A tryptophan on a helix stands out at this site on the DUF4176 domain-containing protein from Limosilactobacillus. Acidic residues lie near it, and neighbouring strands carry hydrophobic side chains. Our binder is an antibody Fv.

Target: MTKVNLLPMGSLVYLKGGDMKLMIIARGPVFEDDHGETVYADYLGVPHPGGFQPDEGAFFNQDAVDRLIFRGYEDEEEERYQEIYAEWEADLDIKKAKTPE

Starting design: VH: EVQLVESGGGLVQPGKSLKLSCEASGFILIIYEMHWVRQAPGRGLESVAYILLMSKKTKYADAVKGRFTVSRDNAKNLLFLQMNILKSEDTAMYYCARLDFTLMYWGQGTMVTVSS VL: DIQMTQSPSSLPASLGDRVTINCQASQDIKKALNWYQQKPGKAPKLLIYYARYLQDGVPSRFSGSGSGRDSSFTISSLESEDIGSYYCQQNYKLPLTFGPGTKLEIK

Predicted structure:
């Protein structure tokens, strides 16, 4: 089983092909894609510094991250979260959303 | 400090309507998967409806489909359950709940009694 | 929908006993199973999530195990405050579904 080292909550990134800073505010979000199918992604991000506004969030995966600007807060709870997340992701039977290009 | 507070329960006659509210605090409601779950007196727990994060579509249990509607007020961080054409079998404690991938956070519930 | 069953439905036990409650799913749910304690008139309290992880603030005498269709919940040494109803719940597929409950009583 491959452990996935998700970026911590509150991390700031740039995506490939984009110039907007995104703050990670959810990890492993389960949502409906444009075809009505239930999928998941690694992250939900919102623009920095403005934060969440309706219709401004972006779902994206680790492979879409171009650069880590700021690594979010981590403590012992993060280690436990990462372990459980890895088990949860390995057990899923829903498709991972593809990162838009 | 995640809190969910349901309100709007009460005694209603069969065929009437009632609107429940769930006030979320400590988090932004629209970015979480939200559930309505009910428990009839002396009975087990039953899913009523759910809505995925950022979604405009709600899924409903067969027993309530066509009669119940979920809506949100994002500015006020409120989730609603509009219950129409109430039946005696809808009598239950109604809980609002948030699912964080494996963790469930529950409100304290609001009691709905449907009786003549 | 995934159907959940529990056994036993009622469980009389003495203080200090080791208590085990079983939960079965109608299909493979992997480890996506929670256990709740419910006191009369109160909301369910999460004890165990993802089959085996203990929720913060829950005493270590509570534990869970299982994968696939079969899961179990154990209290290693029953205390008087443990009296109540216990529910399993799968969160592998929506809609979420619950076991019918086990009423734990002091005999």

Numbering is sequential along each chain, and residues without a heavy-chain or light-chain label belong to the target. All structures and binding effects here are computed, and none has been tested experimentally. Each step modifies the template, the best design so far.

## Step 1: Three tyrosines and a leucine

We begin with light-chain Tyr50His, Tyr53Leu and Tyr92Leu, plus heavy-chain Leu53Ile. The tyrosines touch Glu87, Trp88 and Asp91; Ile84 and Glu87; and Asp91 and Asp93, respectively. The leucine contacts Pro29 and Phe59.

Binding-wise, the variant is predicted to be greatly impaired, with no reliable pose. Each tyrosine supplies both packing and hydrogen bonding, so losing all three may cost too much.

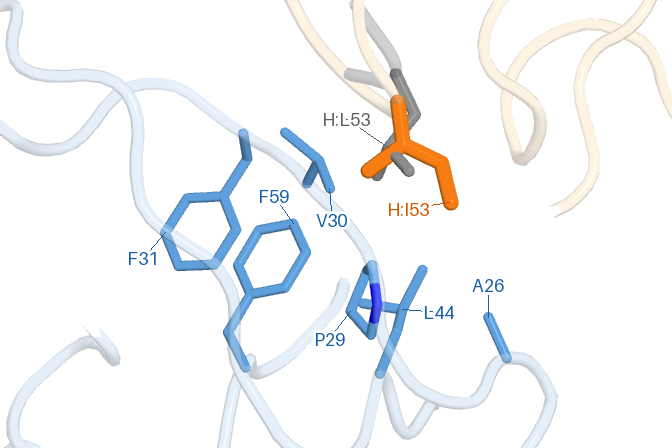
Heavy-chain Leu53Ile near Pro29 and Phe59, with the old side chain gray, the new orange and target residues blue. Each close-up shows one of several predicted models, with close polar atoms joined by dashes; the description keeps to bonds found in a majority of the models.

## Step 2: Heavy-chain loops

The replacements are heavy-chain Leu29Ile, Leu53Pro and Phe101Gln. The first site has no stable contact, the second touches Pro29 and Phe59, and the third meets Tyr81, Ile84, Tyr85 and Trp88.

Following these changes, predicted binding is essentially unaltered, and the template stays. The proline touches Val30, while the glutamine contacts Trp88 and hydrogen-bonds to the backbone of Arg27 and Gly28. Polar bonds may offset lost packing.

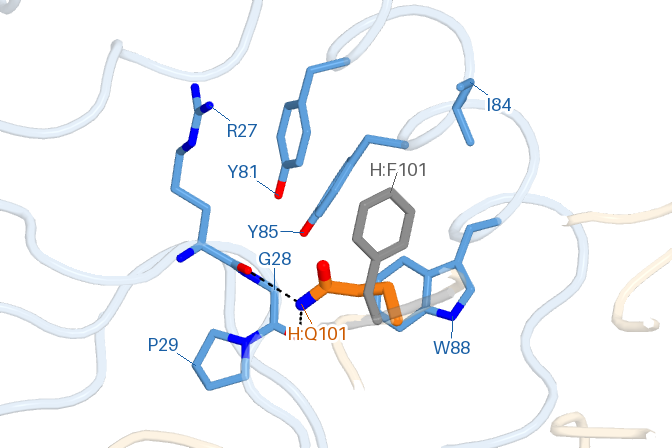
Heavy-chain Phe101Gln among Arg27, Gly28 and Trp88.

## Step 3: Heavy-chain position 99

Heavy-chain Leu53Pro and Phe101Gln recur, replacing the same contacts, now with Leu99Lys at a site lacking stable contact.

What this combination does is boost predicted binding, and it becomes the template. The glutamine makes the bonds seen in step 2, packs against Tyr85 and adds a hydrogen bond from its own backbone to Trp88. Heavy-chain Thr102 gains Ile84. The lysine makes no lasting contact, so the advantage over step 2 may be indirect, arising from its presence or from keeping heavy-chain Leu29.

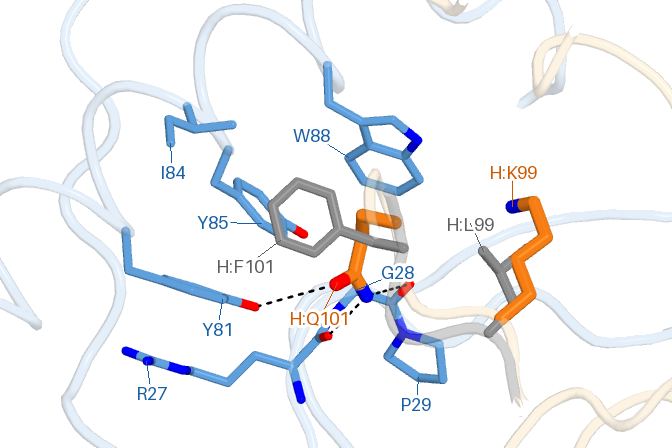
Heavy-chain Phe101Gln and Leu99Lys, with Arg27, Gly28 and Trp88.

## Step 4: Heavy-chain positions 31 and 32

Heavy-chain Ile31Thr and Tyr32Gly accompany light-chain Tyr50Arg. The isoleucine nestles against Ile25, Leu44 and Phe52, its neighbour grazes Ile25, and the light-chain tyrosine spans Glu87, Trp88 and Asp91.

The variant is predicted to bind far less well, and no dependable pose emerges. Threonine is smaller and more polar than isoleucine, probably a poor match for that hydrophobic patch, though the other replacements could be responsible.

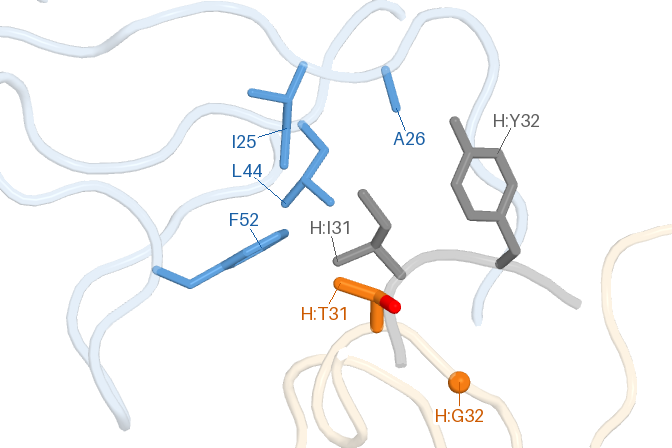
Heavy-chain Ile31Thr and Tyr32Gly beside Ile25, Leu44 and Phe52.

## Step 5: The second loops

Next come heavy-chain Leu52Ile, at the contact with Phe31, and light-chain Tyr50His and Leu54Ile. The tyrosine covers Glu87, Trp88 and Asp91, and the light-chain leucine's backbone bonds to Arg80.

Following these replacements, predicted binding is sharply reduced, and placement is uncertain. Isoleucine branches closer to the backbone than leucine, and histidine is shorter than tyrosine, so conservative changes may still spoil the fit.

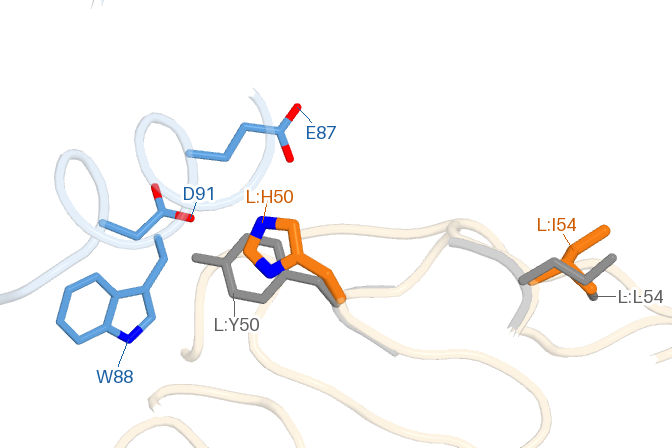
Light-chain Tyr50His and Leu54Ile laid onto the template's pose, with Glu87, Trp88 and Asp91.

## Step 6: Peripheral positions

We try heavy-chain Tyr32Asn with light-chain Leu94Arg and Leu96Ile. The tyrosine only brushes Ile25, and neither leucine has a stable target contact.

The effect is to boost predicted binding, and all three enter the template. The arginine skims Val30, while the other two make no lasting contact. These contacts do not explain the gain.

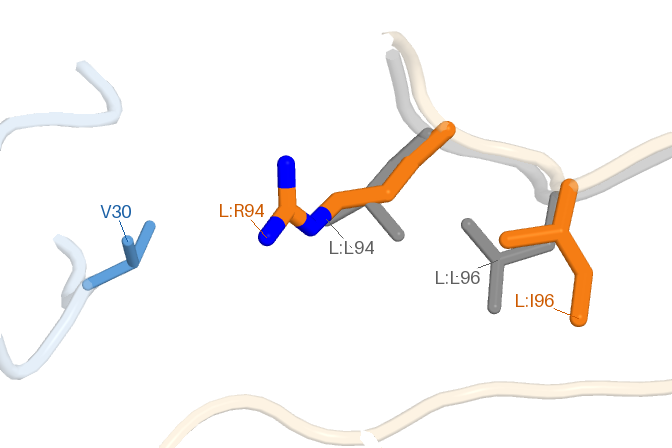
Light-chain Leu94Arg and Leu96Ile, with Val30.

## Step 7: Two reversions and two additions

Heavy-chain Pro53Leu and Gln101Phe restore starting residues, alongside heavy-chain Met54Leu and light-chain Tyr92Asp. The proline touches Val30; the glutamine, Arg27, Gly28, Tyr85 and Trp88; the methionine, Phe52 and Phe59; and the tyrosine, Asp91 and Asp93.

Binding-wise, the modelled variant is severely impaired. Hydrophobic contacts expand, but the glutamine's hydrogen bonds vanish and light-chain Lys31 loses Glu87 and Asp91. The new aspartate sits near Asp93 and probably repels it, although light-chain Lys30 gains a salt bridge there.

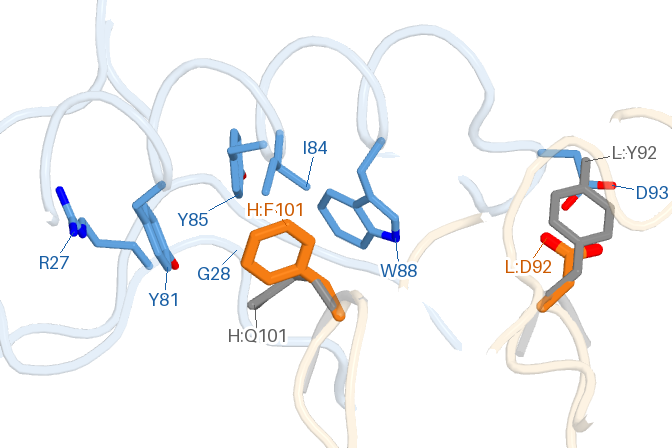
Heavy-chain Gln101Phe and light-chain Tyr92Asp, with Gly28, Trp88 and Asp93.

## Step 8: Light-chain charges

Light-chain Lys31Asn and Arg52Asn replace salt-bridge partners of Asp91 and Glu87, respectively. Light-chain Tyr50His alters the ring touching both acids and Trp88.

Following these changes, predicted binding falls steeply, and the model finds no trustworthy pose. Neutral asparagines cannot form salt bridges, which plausibly weakens the hold on this acidic helix.

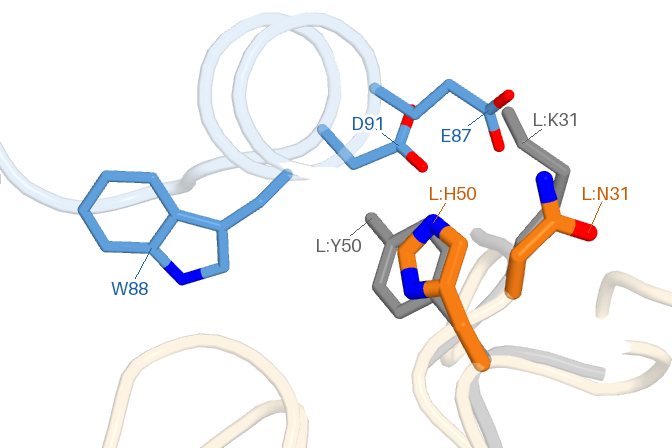
Light-chain Tyr50His and Lys31Asn near Glu87, Trp88 and Asp91.

## Step 9: Along the helix

The light-chain replacements are Tyr49Pro, Tyr50Trp, Arg52Gly and Tyr92Thr. In order, the old residues contact Arg80 and Ile84; Glu87, Trp88 and Asp91; Glu87; and Asp91 and Asp93.

What they do is greatly reduce predicted binding. Proline and glycine make no stable contact, and threonine hardly reaches the target. The new tryptophan touches Glu87 and Asp91 but lacks the tyrosine's hydrogen bond and Trp88 contact. Light-chain Lys31 also disengages, so the losses probably accumulate.

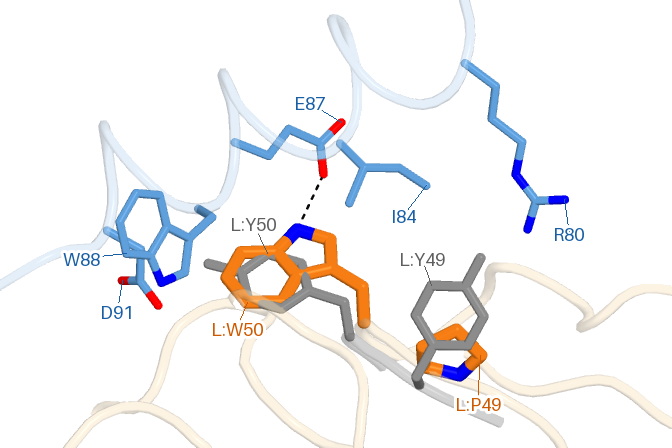
Light-chain Tyr50Trp and Tyr49Pro beside Arg80, Ile84, Glu87 and Asp91.

## Step 10: The third loops

Heavy-chain Gln101Leu and Thr102Val join light-chain Asn91His and Arg94Tyr. The glutamine touches Arg27, Gly28, Tyr85 and Trp88, and the threonine Ile84 and Trp88. The asparagine has no stable contact, and the arginine grazes Val30.

Predicted binding is impaired. The leucine packs against Tyr81, Ile84, Tyr85 and Trp88, the valine keeps only Trp88, and the tyrosine meets Val30 and Ile94. As in step 7, added packing apparently fails to repay lost hydrogen bonds.

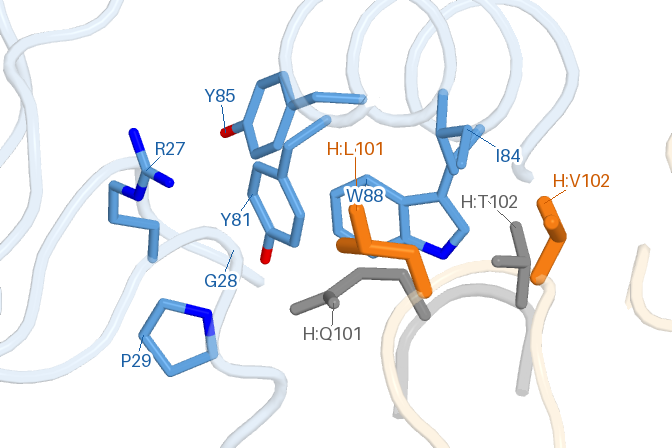
Heavy-chain Gln101Leu and Thr102Val among Gly28, Ile84 and Trp88.

## Step 11: Aliphatic contacts

Heavy-chain Ile31Met and Leu52Gln change the residues against Ile25, Leu44 and Phe52, and against Phe31, respectively. Light-chain Lys30Leu and Leu54Pro change one touching Asp91 and one grazing Arg80.

Following these replacements, predicted binding is much reduced, with no settled pose. Possible causes include a polar amide facing Phe31 and the loss of a positive charge near Asp91.

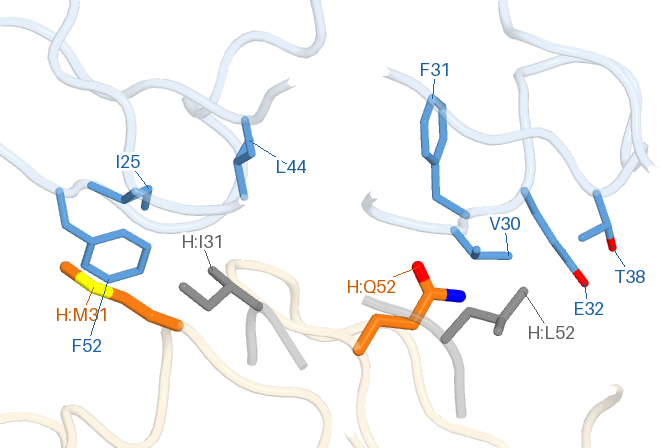
Heavy-chain Ile31Met and Leu52Gln near Ile25, Phe31, Leu44 and Phe52.

## Step 12: Backbone shape

Heavy-chain Leu52Pro alters the Phe31 contact. Light-chain Lys30Arg, Tyr53Pro and Leu54Ile alter residues that touch Asp91, engage Ile84 and Glu87, and brush Arg80, respectively.

Their effect is a large drop in predicted binding, without a credible pose. Proline restricts the backbone and has little reach, so either contact loop may lose its fit.

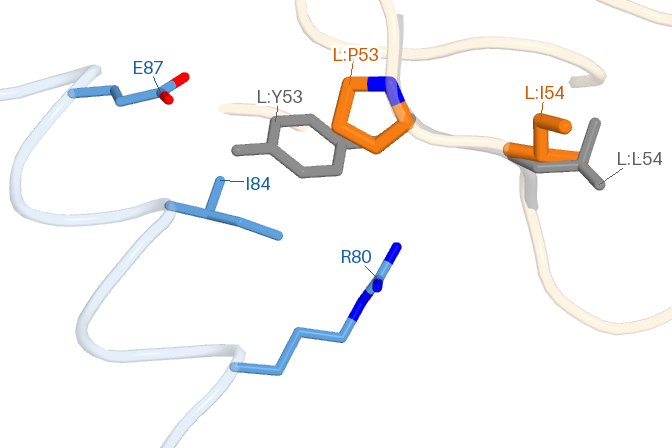
Light-chain Tyr53Pro and Leu54Ile laid onto the template's pose, with Arg80, Ile84 and Glu87.

## Step 13: Polar side chains

Heavy-chain Pro53Asn accompanies light-chain Tyr50His, Tyr53Asp and Lys93His. The proline touches Val30, the tyrosines together cover Ile84, Glu87, Trp88 and Asp91, and the lysine pairs with Asp93.

Binding-wise, the variant is expected to be impaired. The asparagine bonds to Val30's backbone. Light-chain His50 hydrogen-bonds to Glu87 and Asp91 but misses Trp88, and light-chain His93 trades a salt bridge for a hydrogen bond. The aspartate lies near Glu87, where repulsion probably adds to the cost.

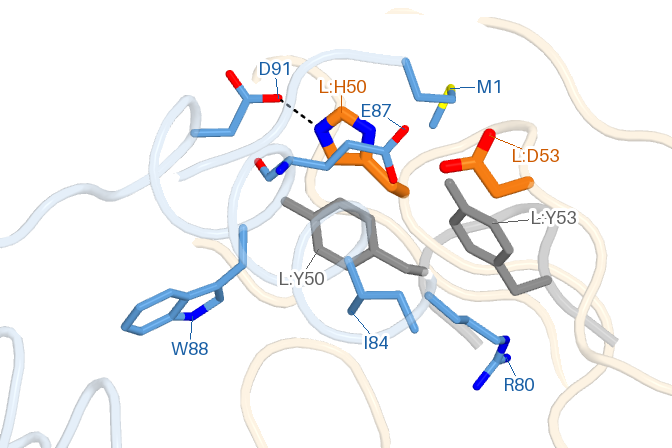
Light-chain Tyr50His and Tyr53Asp facing Ile84, Glu87, Trp88 and Asp91.

## Step 14: Edges of the site

We combine heavy-chain Ile30Val and Thr58Pro with light-chain Leu54Gln and Tyr92His. The isoleucine touches Phe52, the threonine has no stable contact, and the leucine grazes Arg80. The tyrosine contacts Asp93 and Asp91's backbone.

Following these changes, predicted binding is enhanced, giving a new template. The valine keeps Phe52, and the histidine hydrogen-bonds to Asp93. Heavy-chain Ile28 gains Phe52 and heavy-chain Lys59 pairs with Glu32, both contacts seen in the starting design. Better overall seating may explain the gain, but no replacement is isolated.

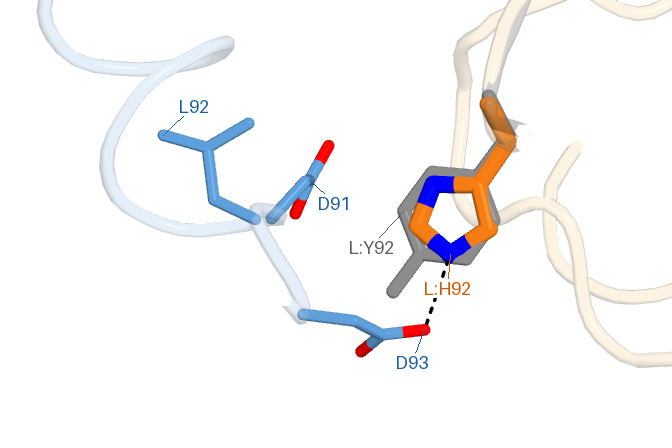
Light-chain Tyr92His beside Asp91 and Asp93.

## Step 15: Larger side chains

Heavy-chain Pro53Ile and Ser55Tyr replace residues touching Val30 and skimming Glu32, respectively. Light-chain Tyr50Arg replaces the ring spanning Glu87, Trp88 and Asp91.

What this set does is reduce predicted binding sharply. The isoleucine reaches Pro29, Phe31 and Phe59, and the new tyrosine Asp55. The arginine forms salt bridges with Glu87 and Asp91 but misses Trp88, while light-chain Lys31 and His92 lose their bonds to Asp91 and Asp93. Matching charge alone seems insufficient.

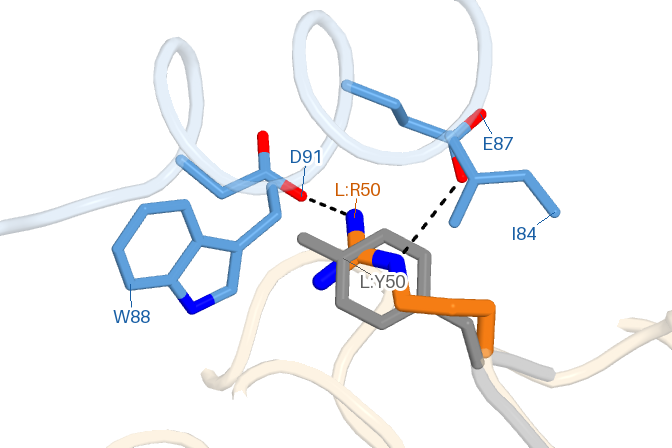
Light-chain Tyr50Arg with Glu87, Trp88 and Asp91.

## Step 16: Around the tryptophan

Heavy-chain Gln101Tyr changes the residue bonded to Arg27, Gly28 and Trp88. Light-chain Lys31Asn and Tyr50His change partners of Glu87 and Asp91, the tyrosine also touching Trp88.

The variant is predicted to be greatly impaired. The new tyrosine bonds to Arg27's backbone and Tyr81 but not Gly28. The asparagine offers Asp91 hydrogen bonds in place of a salt bridge, and the histidine again misses Trp88. Contacts with Ile25, Phe52 and Ile84 also thin out, suggesting a wider shift.

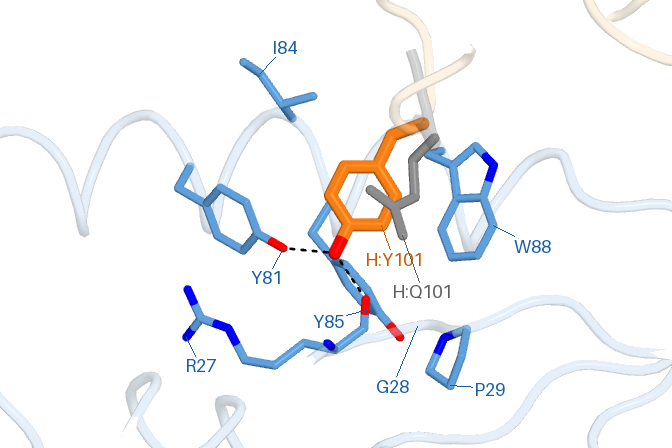
Heavy-chain Gln101Tyr among Arg27, Gly28, Tyr81 and Trp88.

## What the target wants

The best design comes from step 14 and includes the replacements of steps 3 and 6. It is predicted to bind far better than the start, with a confidently modelled interface.

Final design: VH: EVQLVESGGGLVQPGKSLKLSCEASGFILVINEMHWVRQAPGRGLESVAYILPMSKKPKYADAVKGRFTVSRDNAKNLLFLQMNILKSEDTAMYYCARKDQTLMYWGQGTMVTVSS VL: DIQMTQSPSSLPASLGDRVTINCQASQDIKKALNWYQQKPGKAPKLLIYYARYQQDGVPSRFSGSGSGRDSSFTISSLESEDIGSYYCQQNHKRPITFGPGTKLEIK

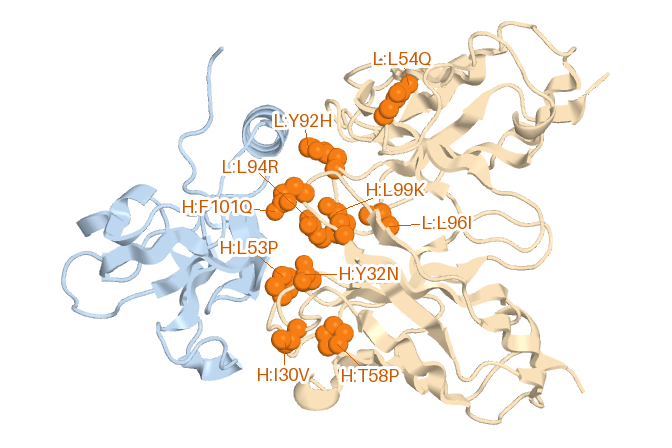
The final complex, target pale blue and binder pale orange, with side chains differing from the start as orange spheres.

Because replacements come in groups, these preferences are inferences. On the acidic helix, the predictions favor light-chain Tyr50 and Tyr53, which combine packing with hydrogen bonding. Every variant replacing light-chain Tyr50 fares worse, and none with a reliable pose keeps that position's Trp88 contact. Light-chain Tyr49 covers Ile84, while light-chain Lys30, Lys31, Arg52 and Lys93 supply positive charge for Glu87, Asp91 and Asp93, supported by light-chain His92.

At heavy-chain position 101, the predictions favor glutamine, which touches Trp88 while bonding to the backbone of Arg27 and Gly28. The hydrophobic surface suits aliphatic heavy-chain residues: Ile28, Val30 and Ile31 around Phe52, Leu52 against Phe31, Pro53 against Val30, and Met54 against Phe59.

The predictions argue against placing acids near Glu87 or Asp93, removing the light-chain salt bridges, disturbing heavy-chain Ile31 or Leu52, and trading hydrogen bonds for hydrophobic bulk.